Client: The target is a bacterial BP74 N-terminal domain-containing protein.

Target sequence: MHRPNAPAFFAMTDTDGQPRFIIRIDRVETIEHARNILAGTEKQRIHVRGTIVKRPADYNPGWRYHLHPDSIEFFELSMEVCDAAIQYVEDHLEEVGGSTLPGCYWCPWSSRLVAEVTDEIET

Starting nanobody: EVQLVESGGGLVQAGGSLRLSCAASGRTFDIFGMGWFRQAPGKERTFVARISLIIGKTYYADSVKGRFTISRDNAKNTVYLQMNSLKPEDTAIYYCAARTGTVGPGEFDYWGQGTQVTVSS

Folding the sequences together gives this model.
Amino acid sequence: MHRPNAPAFFAMTDTDGQPRFIIRIDRVETIEHARNILAGTEKQRIHVRGTIVKRPADYNPGWRYHLHPDSIEFFELSMEVCDAAIQYVEDHLEEVGGSTLPGCYWCPWSSRLVAEVTDEIET
Amino acid sequence: EVQLVESGGGLVQAGGSLRLSCAASGRTFDIFGMGWFRQAPGKERTFVARISLIIGKTYYADSVKGRFTISRDNAKNTVYLQMNSLKPEDTAIYYCAARTGTVGPGEFDYWGQGTQVTVSS
Repeated sequence: MHRPNAPAFFAMTDTDGQPRFIIRIDRVETIEHARNILAGTEKQRIHVRGTIVKRPADYNPGWRYHLHPDSIEFFELSMEVCDAAIQYVEDHLEEVGGSTLPGCYWCPWSSRLVAEVTDEIET
Repeated sequence: EVQLVESGGGLVQAGGSLRLSCAASGRTFDIFGMGWFRQAPGKERTFVARISLIIGKTYYADSVKGRFTISRDNAKNTVYLQMNSLKPEDTAIYYCAARTGTVGPGEFDYWGQGTQVTVSS
């Protein structure tokens, strides 16, 4: 089985509550970092951040938004002004980019990757 | 842990139809794909069909394309295998399988006990 270097798709969650939110990563270096997180060799910069796009993506069913693939980074510590739960963003999506999450910048502190799902989205 | 329970197997005449079901229970949130495999007497287990539980995309072995359809229940982690135009060579034990993100490409880490399908000529 031959897995392409890019793009890759990962499932993330943000609490014990277990929402399943799918992100696409196009940059090879960022994909490698994500795989190191899942392998347990990267333990510090494990939280997901990026810019919200306020429209659904085919690979992220059930949500009215997604993260811009080119904006995705991993972090250890960030400002709390960008912290919000996946469900909270969904429930307040109209306000994202204004009073909520200025600039559409999102840094959910509880976020973590749980799986690579590339094979479930691409053949 | 995940448990898979197959049902719907049985004896059917060539040209007939059967519908297999596979219900997943336990920690089903972690399941991202499900599929069916089969094992004929004296042969190795072979791939039949699989479905992505994320986007719903389906994949089939060439030997069953056009005759078998894998589908899912939108409300549950249950998948079905509708088998039409059955042939004696479809006789096998059919196994349900599930995959999580912890296995490699094409691999499945949870398996059911199987259900017998016998197609008489």

Consultant: Every structure and binding outcome here is computed, and none is measured.

Client: Numbering sequentially along each chain, how does the nanobody mutant F32K/P105R fare?

Consultant: It is predicted to bind worse than the start, which remains the baseline. In CDR1, F32 lies against target A11, R20, A115, V117 and E120, while P105 in CDR3 only grazes target D119. Lysine probably suits that partly hydrophobic patch poorly, but the mutant has no reliable pose, and neither change is isolated.

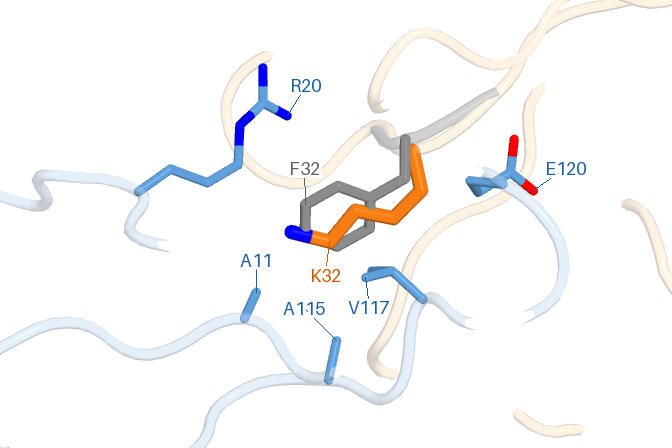
F32K overlaid on the earlier pose near target A11, R20, A115, V117 and E120, with the old side chain gray, the new orange and target residues blue. The close-ups each come from a single predicted structure, whose polar contacts are dashed; the text follows the consensus of the predictions, so the two can differ.

Client: What about F32I/G33Y?

Consultant: Predicted binding is weaker. Isoleucine keeps position 32 hydrophobic but gives up the flat ring. Its neighbor G33 just brushes target E120, where tyrosine may be too bulky. The new contacts are uncertain, so either change could be responsible.

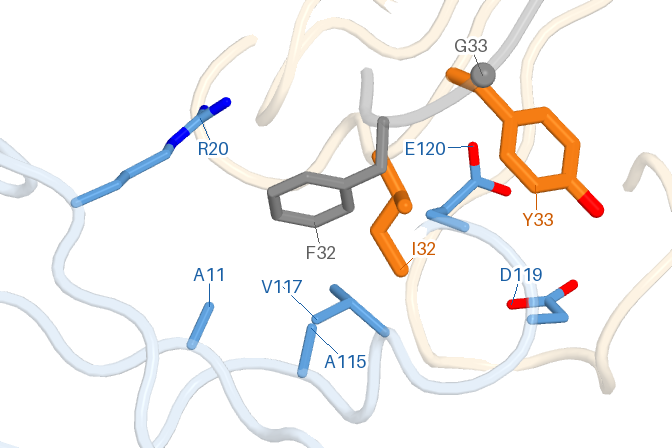
F32I/G33Y with target A11, R20, A115, V117, D119 and E120.

Client: And F29R/R99Y?

Consultant: Computed binding goes down. F29 in CDR1 rests on target Q18 and R20, and R99 in CDR3 forms salt bridges with D119 and E120 on a target helix. No dependable pose emerges, but tyrosine cannot keep that charge pairing, and arginine at 29 might repel target R20.

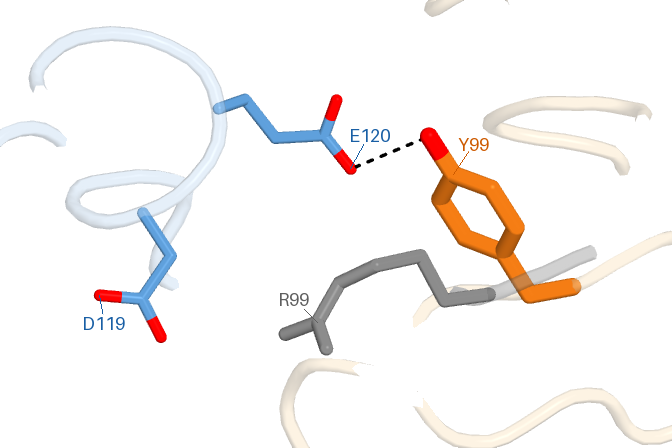
R99Y beside target D119 and E120.

Client: What does F32G/R99Y/G101L do?

Consultant: Predicted affinity is lower. The binder loses both the F32 ring and the R99 charge, while leucine adds bulk where G101 in CDR3 skims target A115 and E116. The mutant cannot be placed with confidence, and the effects cannot be separated.

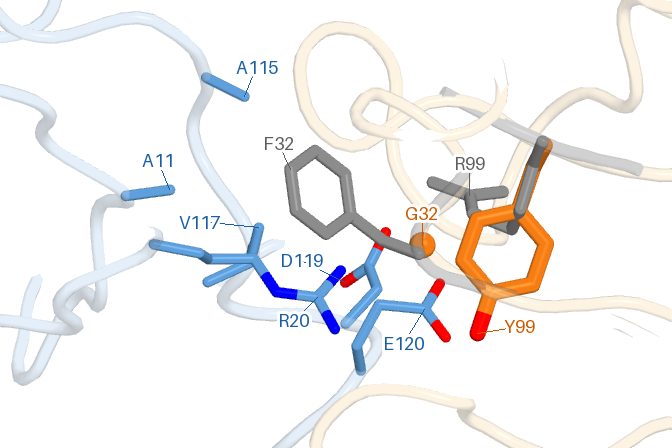
F32G/R99Y on the earlier pose, with target A11, R20, A115, V117, D119 and E120.

Client: How about G33I/I55V?

Consultant: This mutant is predicted to bind worse. I55 in CDR2 leans on target I121, and the shorter valine may reach it less well. Isoleucine at 33 could crowd target E120, as tyrosine might have. Without a settled pose, both ideas are tentative.

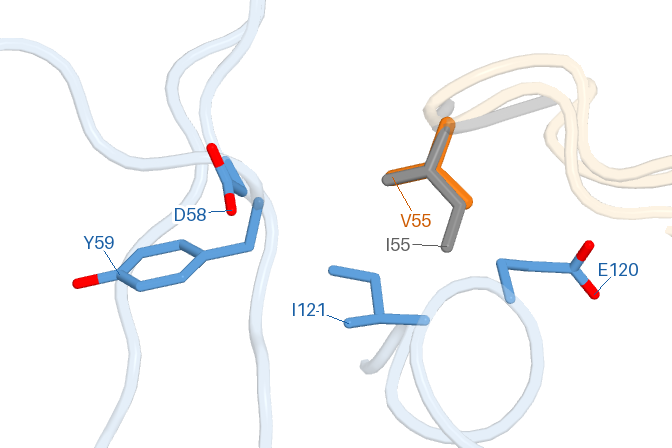
I55V on the earlier pose, near target D58, Y59, E120 and I121.

Client: What happens with S52E/L53I/R99Q?

Consultant: Predicted binding weakens. In CDR2, S52 hydrogen-bonds to the backbone of target E120, and L53 lightly touches target R20 and E120. The new arrangement is unclear, but adding an acid while removing the R99 charge plausibly disfavors this acidic stretch.

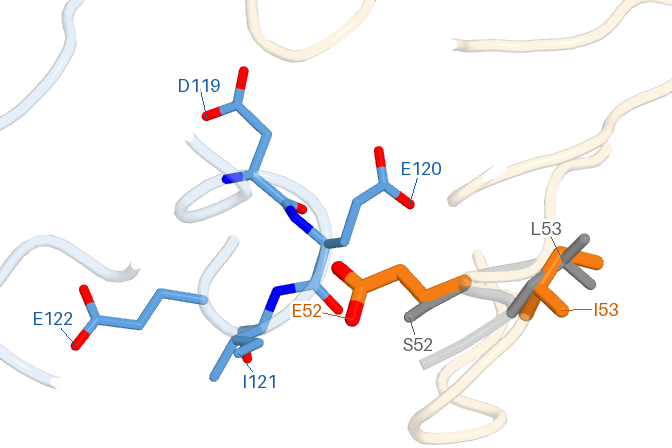
S52E/L53I on the earlier pose, beside target D119, E120, I121 and E122.

Client: And Y59W in the nanobody?

Consultant: Predicted affinity is higher. This CDR2 tyrosine contacts target T123, and tryptophan keeps that contact while also reaching target E120. Its larger ring system probably covers more of the target's C-terminal end. Y59W is carried forward as the baseline.

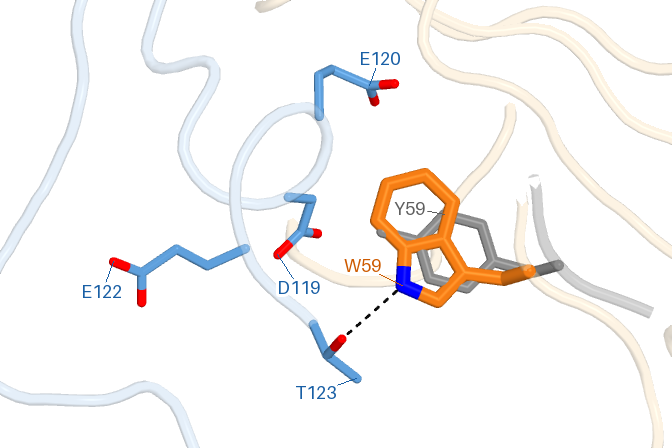
Binder Y59W with target D119, E120, E122 and T123.

Client: How does S52D/G106R compare with that baseline?

Consultant: Computed binding goes down sharply. Aspartate replaces the serine that bonds to the target E120 backbone, and may be repelled by the nearby acids. G106 in CDR3 hardly reaches target D119. Arginine there looks complementary, but there is no trustworthy pose to show a pairing.

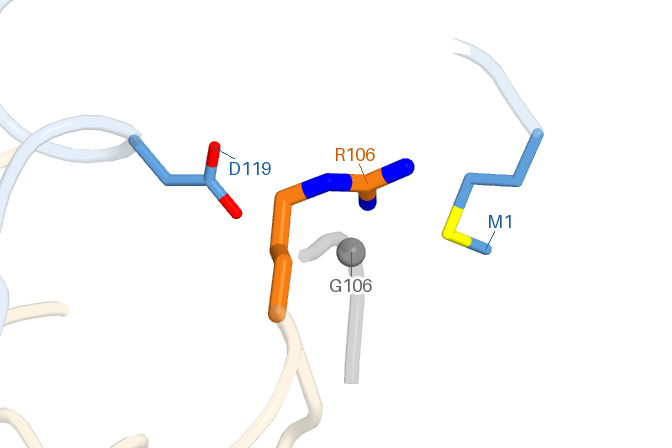
G106R on the earlier pose, with target M1 and D119.

Client: What about F29L/I55P?

Consultant: It is predicted to bind much worse. In this baseline F29 sits against target G17 and Q18, and I55 still meets target I121. Leucine offers less flat surface, and proline may distort CDR2, though the mutant's own contacts are unresolved.

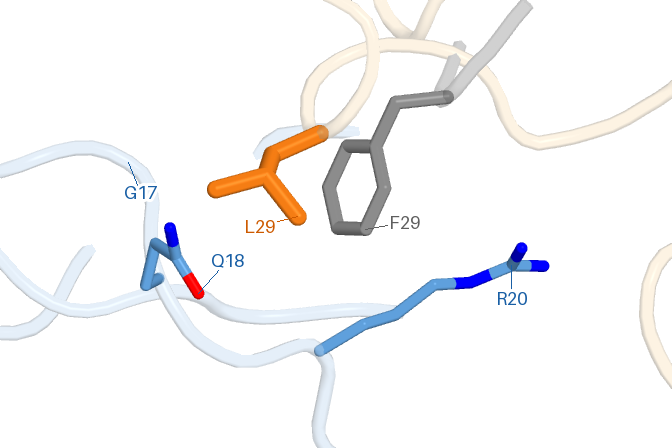
F29L near target G17, Q18 and R20.

Client: And F29M/R50S/I55M?

Consultant: Predicted binding is far weaker. R50 in CDR2 hydrogen-bonds to the target D119 backbone and forms a salt bridge with target E120, a role that short, neutral serine is unlikely to fill. Flexible methionines might also fit less snugly at 29 and 55. No convincing pose distinguishes these explanations.

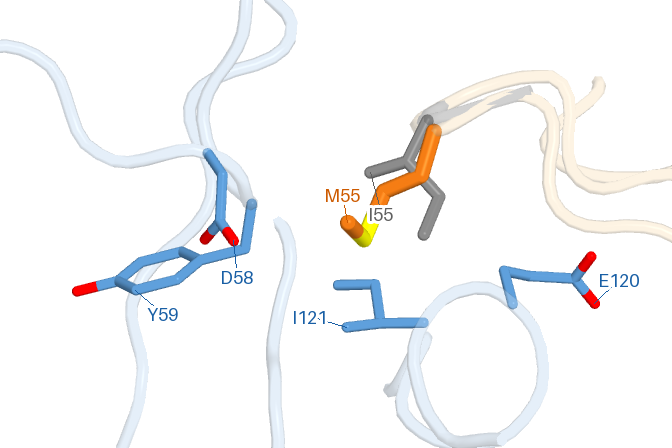
I55M with target D58, Y59, E120 and I121.

Client: What comes of F32Y/P105R?

Consultant: Computed binding goes up substantially, and both changes join the baseline. Y32 keeps the ring against target A11, R20, A115 and V117, though it no longer touches E120. Where proline made only glancing contact, R105 lies along target T118 and D119 and forms a salt bridge with D119, despite the like charge of target R35 nearby. Binder G101 also gains a backbone-to-backbone hydrogen bond with target E116.

Neither change earns the credit alone. The contrast with F32K/P105R suggests that the ring at 32 matters, although that mutant also lacks W59.

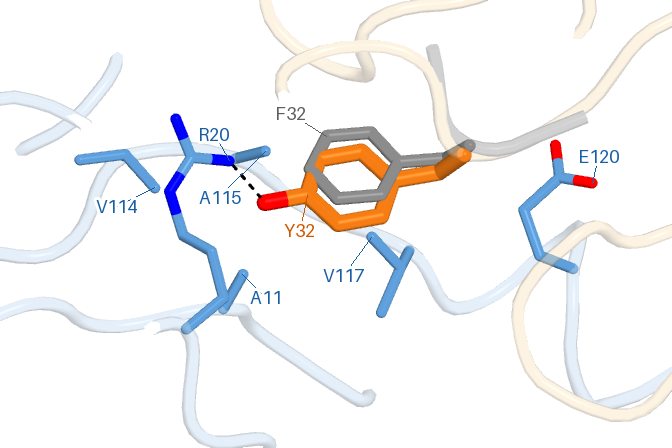
F32Y among target A11, R20, V114, A115, V117 and E120.

Client: How does R50N fare?

Consultant: Predicted affinity is much lower. The arginine's bonds to target D119 and E120 disappear, and the nanobody takes a different pose, with N50 hydrogen-bonding to target Q87. Since this is a single change, it suggests that the long, positive side chain helps anchor the binder on the acidic helix.

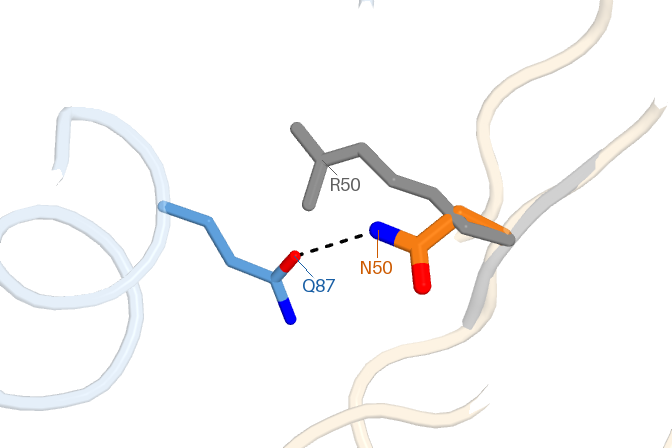
R50N with target Q87, the old binder overlaid on the new pose.

Client: What about F29K/R99Y?

Consultant: This mutant is predicted to bind far worse. It gives up the F29 ring against target G17 and Q18, along with the R99 salt bridges to target D119 and E120. Its placement is too uncertain to show whether anything replaces them.

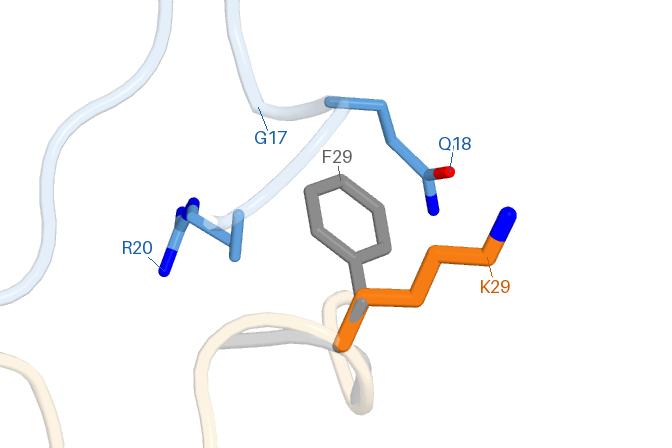
F29K on the earlier pose, near target G17, Q18 and R20.

Client: And R99Y by itself?

Consultant: Computed binding falls steeply, with no reliable pose. In this baseline, then, the change at 99 is enough for a large loss, probably because neutral tyrosine cannot replace the charge pairing with target D119 and E120.

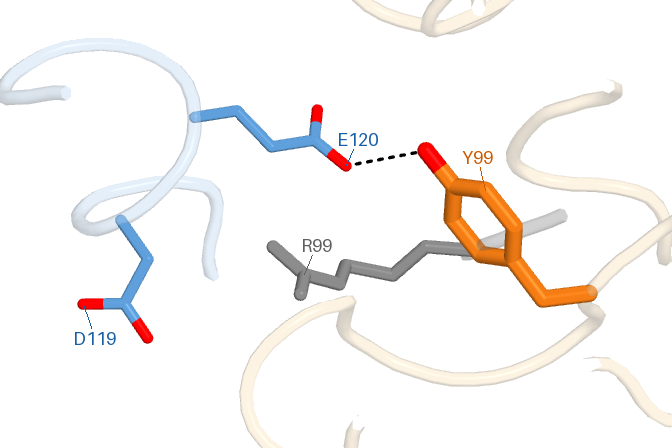
R99Y with target D119 and E120.

Client: What does F29K/D30F/R99Y do?

Consultant: Predicted binding is stronger, and all three changes enter the baseline. D30 in CDR1 has no steady target contact, whereas F30 rests on target P19. K29 also meets P19, instead of the G17 and Q18 that phenylalanine touches. Y99 trades the salt bridges for a hydrogen bond to the target E116 backbone and packing against E120.

Elsewhere, Y32 gains a hydrogen bond to the target P19 backbone, the L53 backbone bonds to target R20, and R105 reaches target E116. Binder I54 loses its contact with target E120, and G101 its bond to target E116.

Only D30F separates this mutant from F29K/R99Y, so it accounts for the reversal in that setting. An aromatic ring against proline plausibly settles CDR1 in an arrangement that accommodates Y99. Its effect without the other changes is unknown.

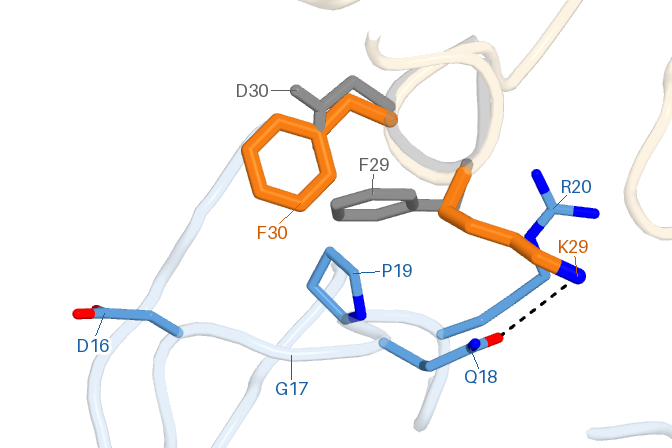
F29K/D30F beside target D16, G17, Q18, P19 and R20.

Client: How about K29G/Y32F?

Consultant: Predicted affinity is far lower, so the baseline stands. Glycine removes the side chain touching target P19 and may loosen CDR1. Phenylalanine keeps a ring for target A11, A115 and V117 but lacks the hydroxyl for bonding to the P19 backbone. The pose is uncertain, and either loss could matter.

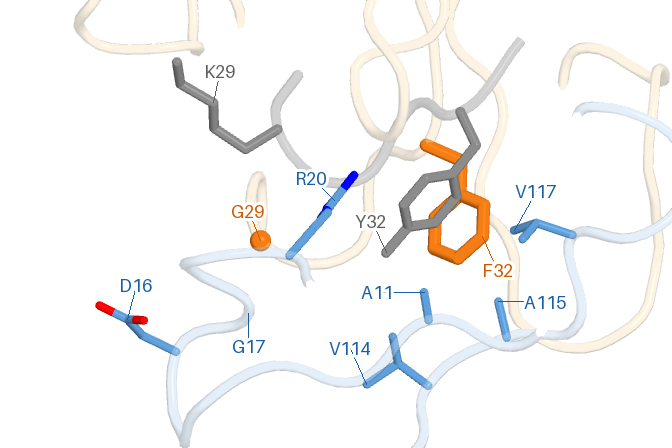
K29G/Y32F with target A11, D16, G17, R20, V114, A115 and V117.

Client: Which design is best overall?

Consultant: The one carrying F29K/D30F/F32Y/Y59W/R99Y/P105R. It is predicted to bind far better than the start, with a confidently modelled interface.

Final nanobody: EVQLVESGGGLVQAGGSLRLSCAASGRTKFIYGMGWFRQAPGKERTFVARISLIIGKTWYADSVKGRFTISRDNAKNTVYLQMNSLKPEDTAIYYCAAYTGTVGRGEFDYWGQGTQVTVSS

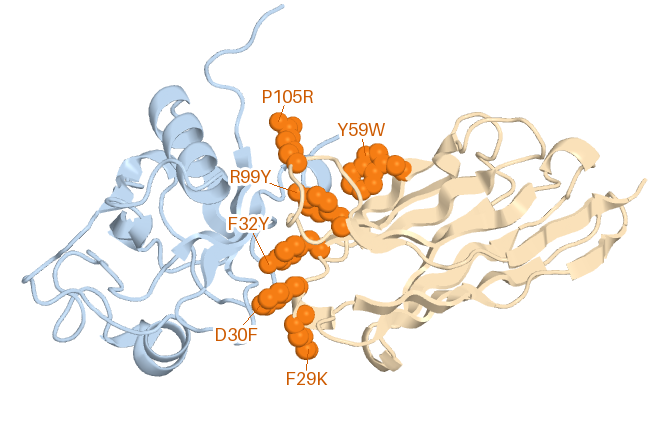
The whole final complex, with the target pale blue, the binder pale orange and side chains that differ from the start as orange spheres.

Client: What does this target want from a binder?

Consultant: The predictions favor long, positive side chains facing its acidic C-terminal stretch: binder R50 pairs with target E120, and R105 with target E116 and D119. Small, neutral S52 bonds to the target E120 backbone, and K57 to target T123.

They also favor aromatic rings: Y32 over target A11, A115 and V117, F30 against target P19, and W59 across target E120 and T123. Hydrophobic I54 meets target I22, P61, V117 and I121, with I55 also on I121, while the backbones of binder I31 and L53 hold target R20. Position 99 depends on context, with tyrosine favored only in the mutant that also carries K29 and F30.

The predictions argue against shortening and neutralizing R50. More tentatively, because these changes come in combinations, they favor avoiding acids at 52, bulk at 33, replacements for I55 and loss of the ring at 32.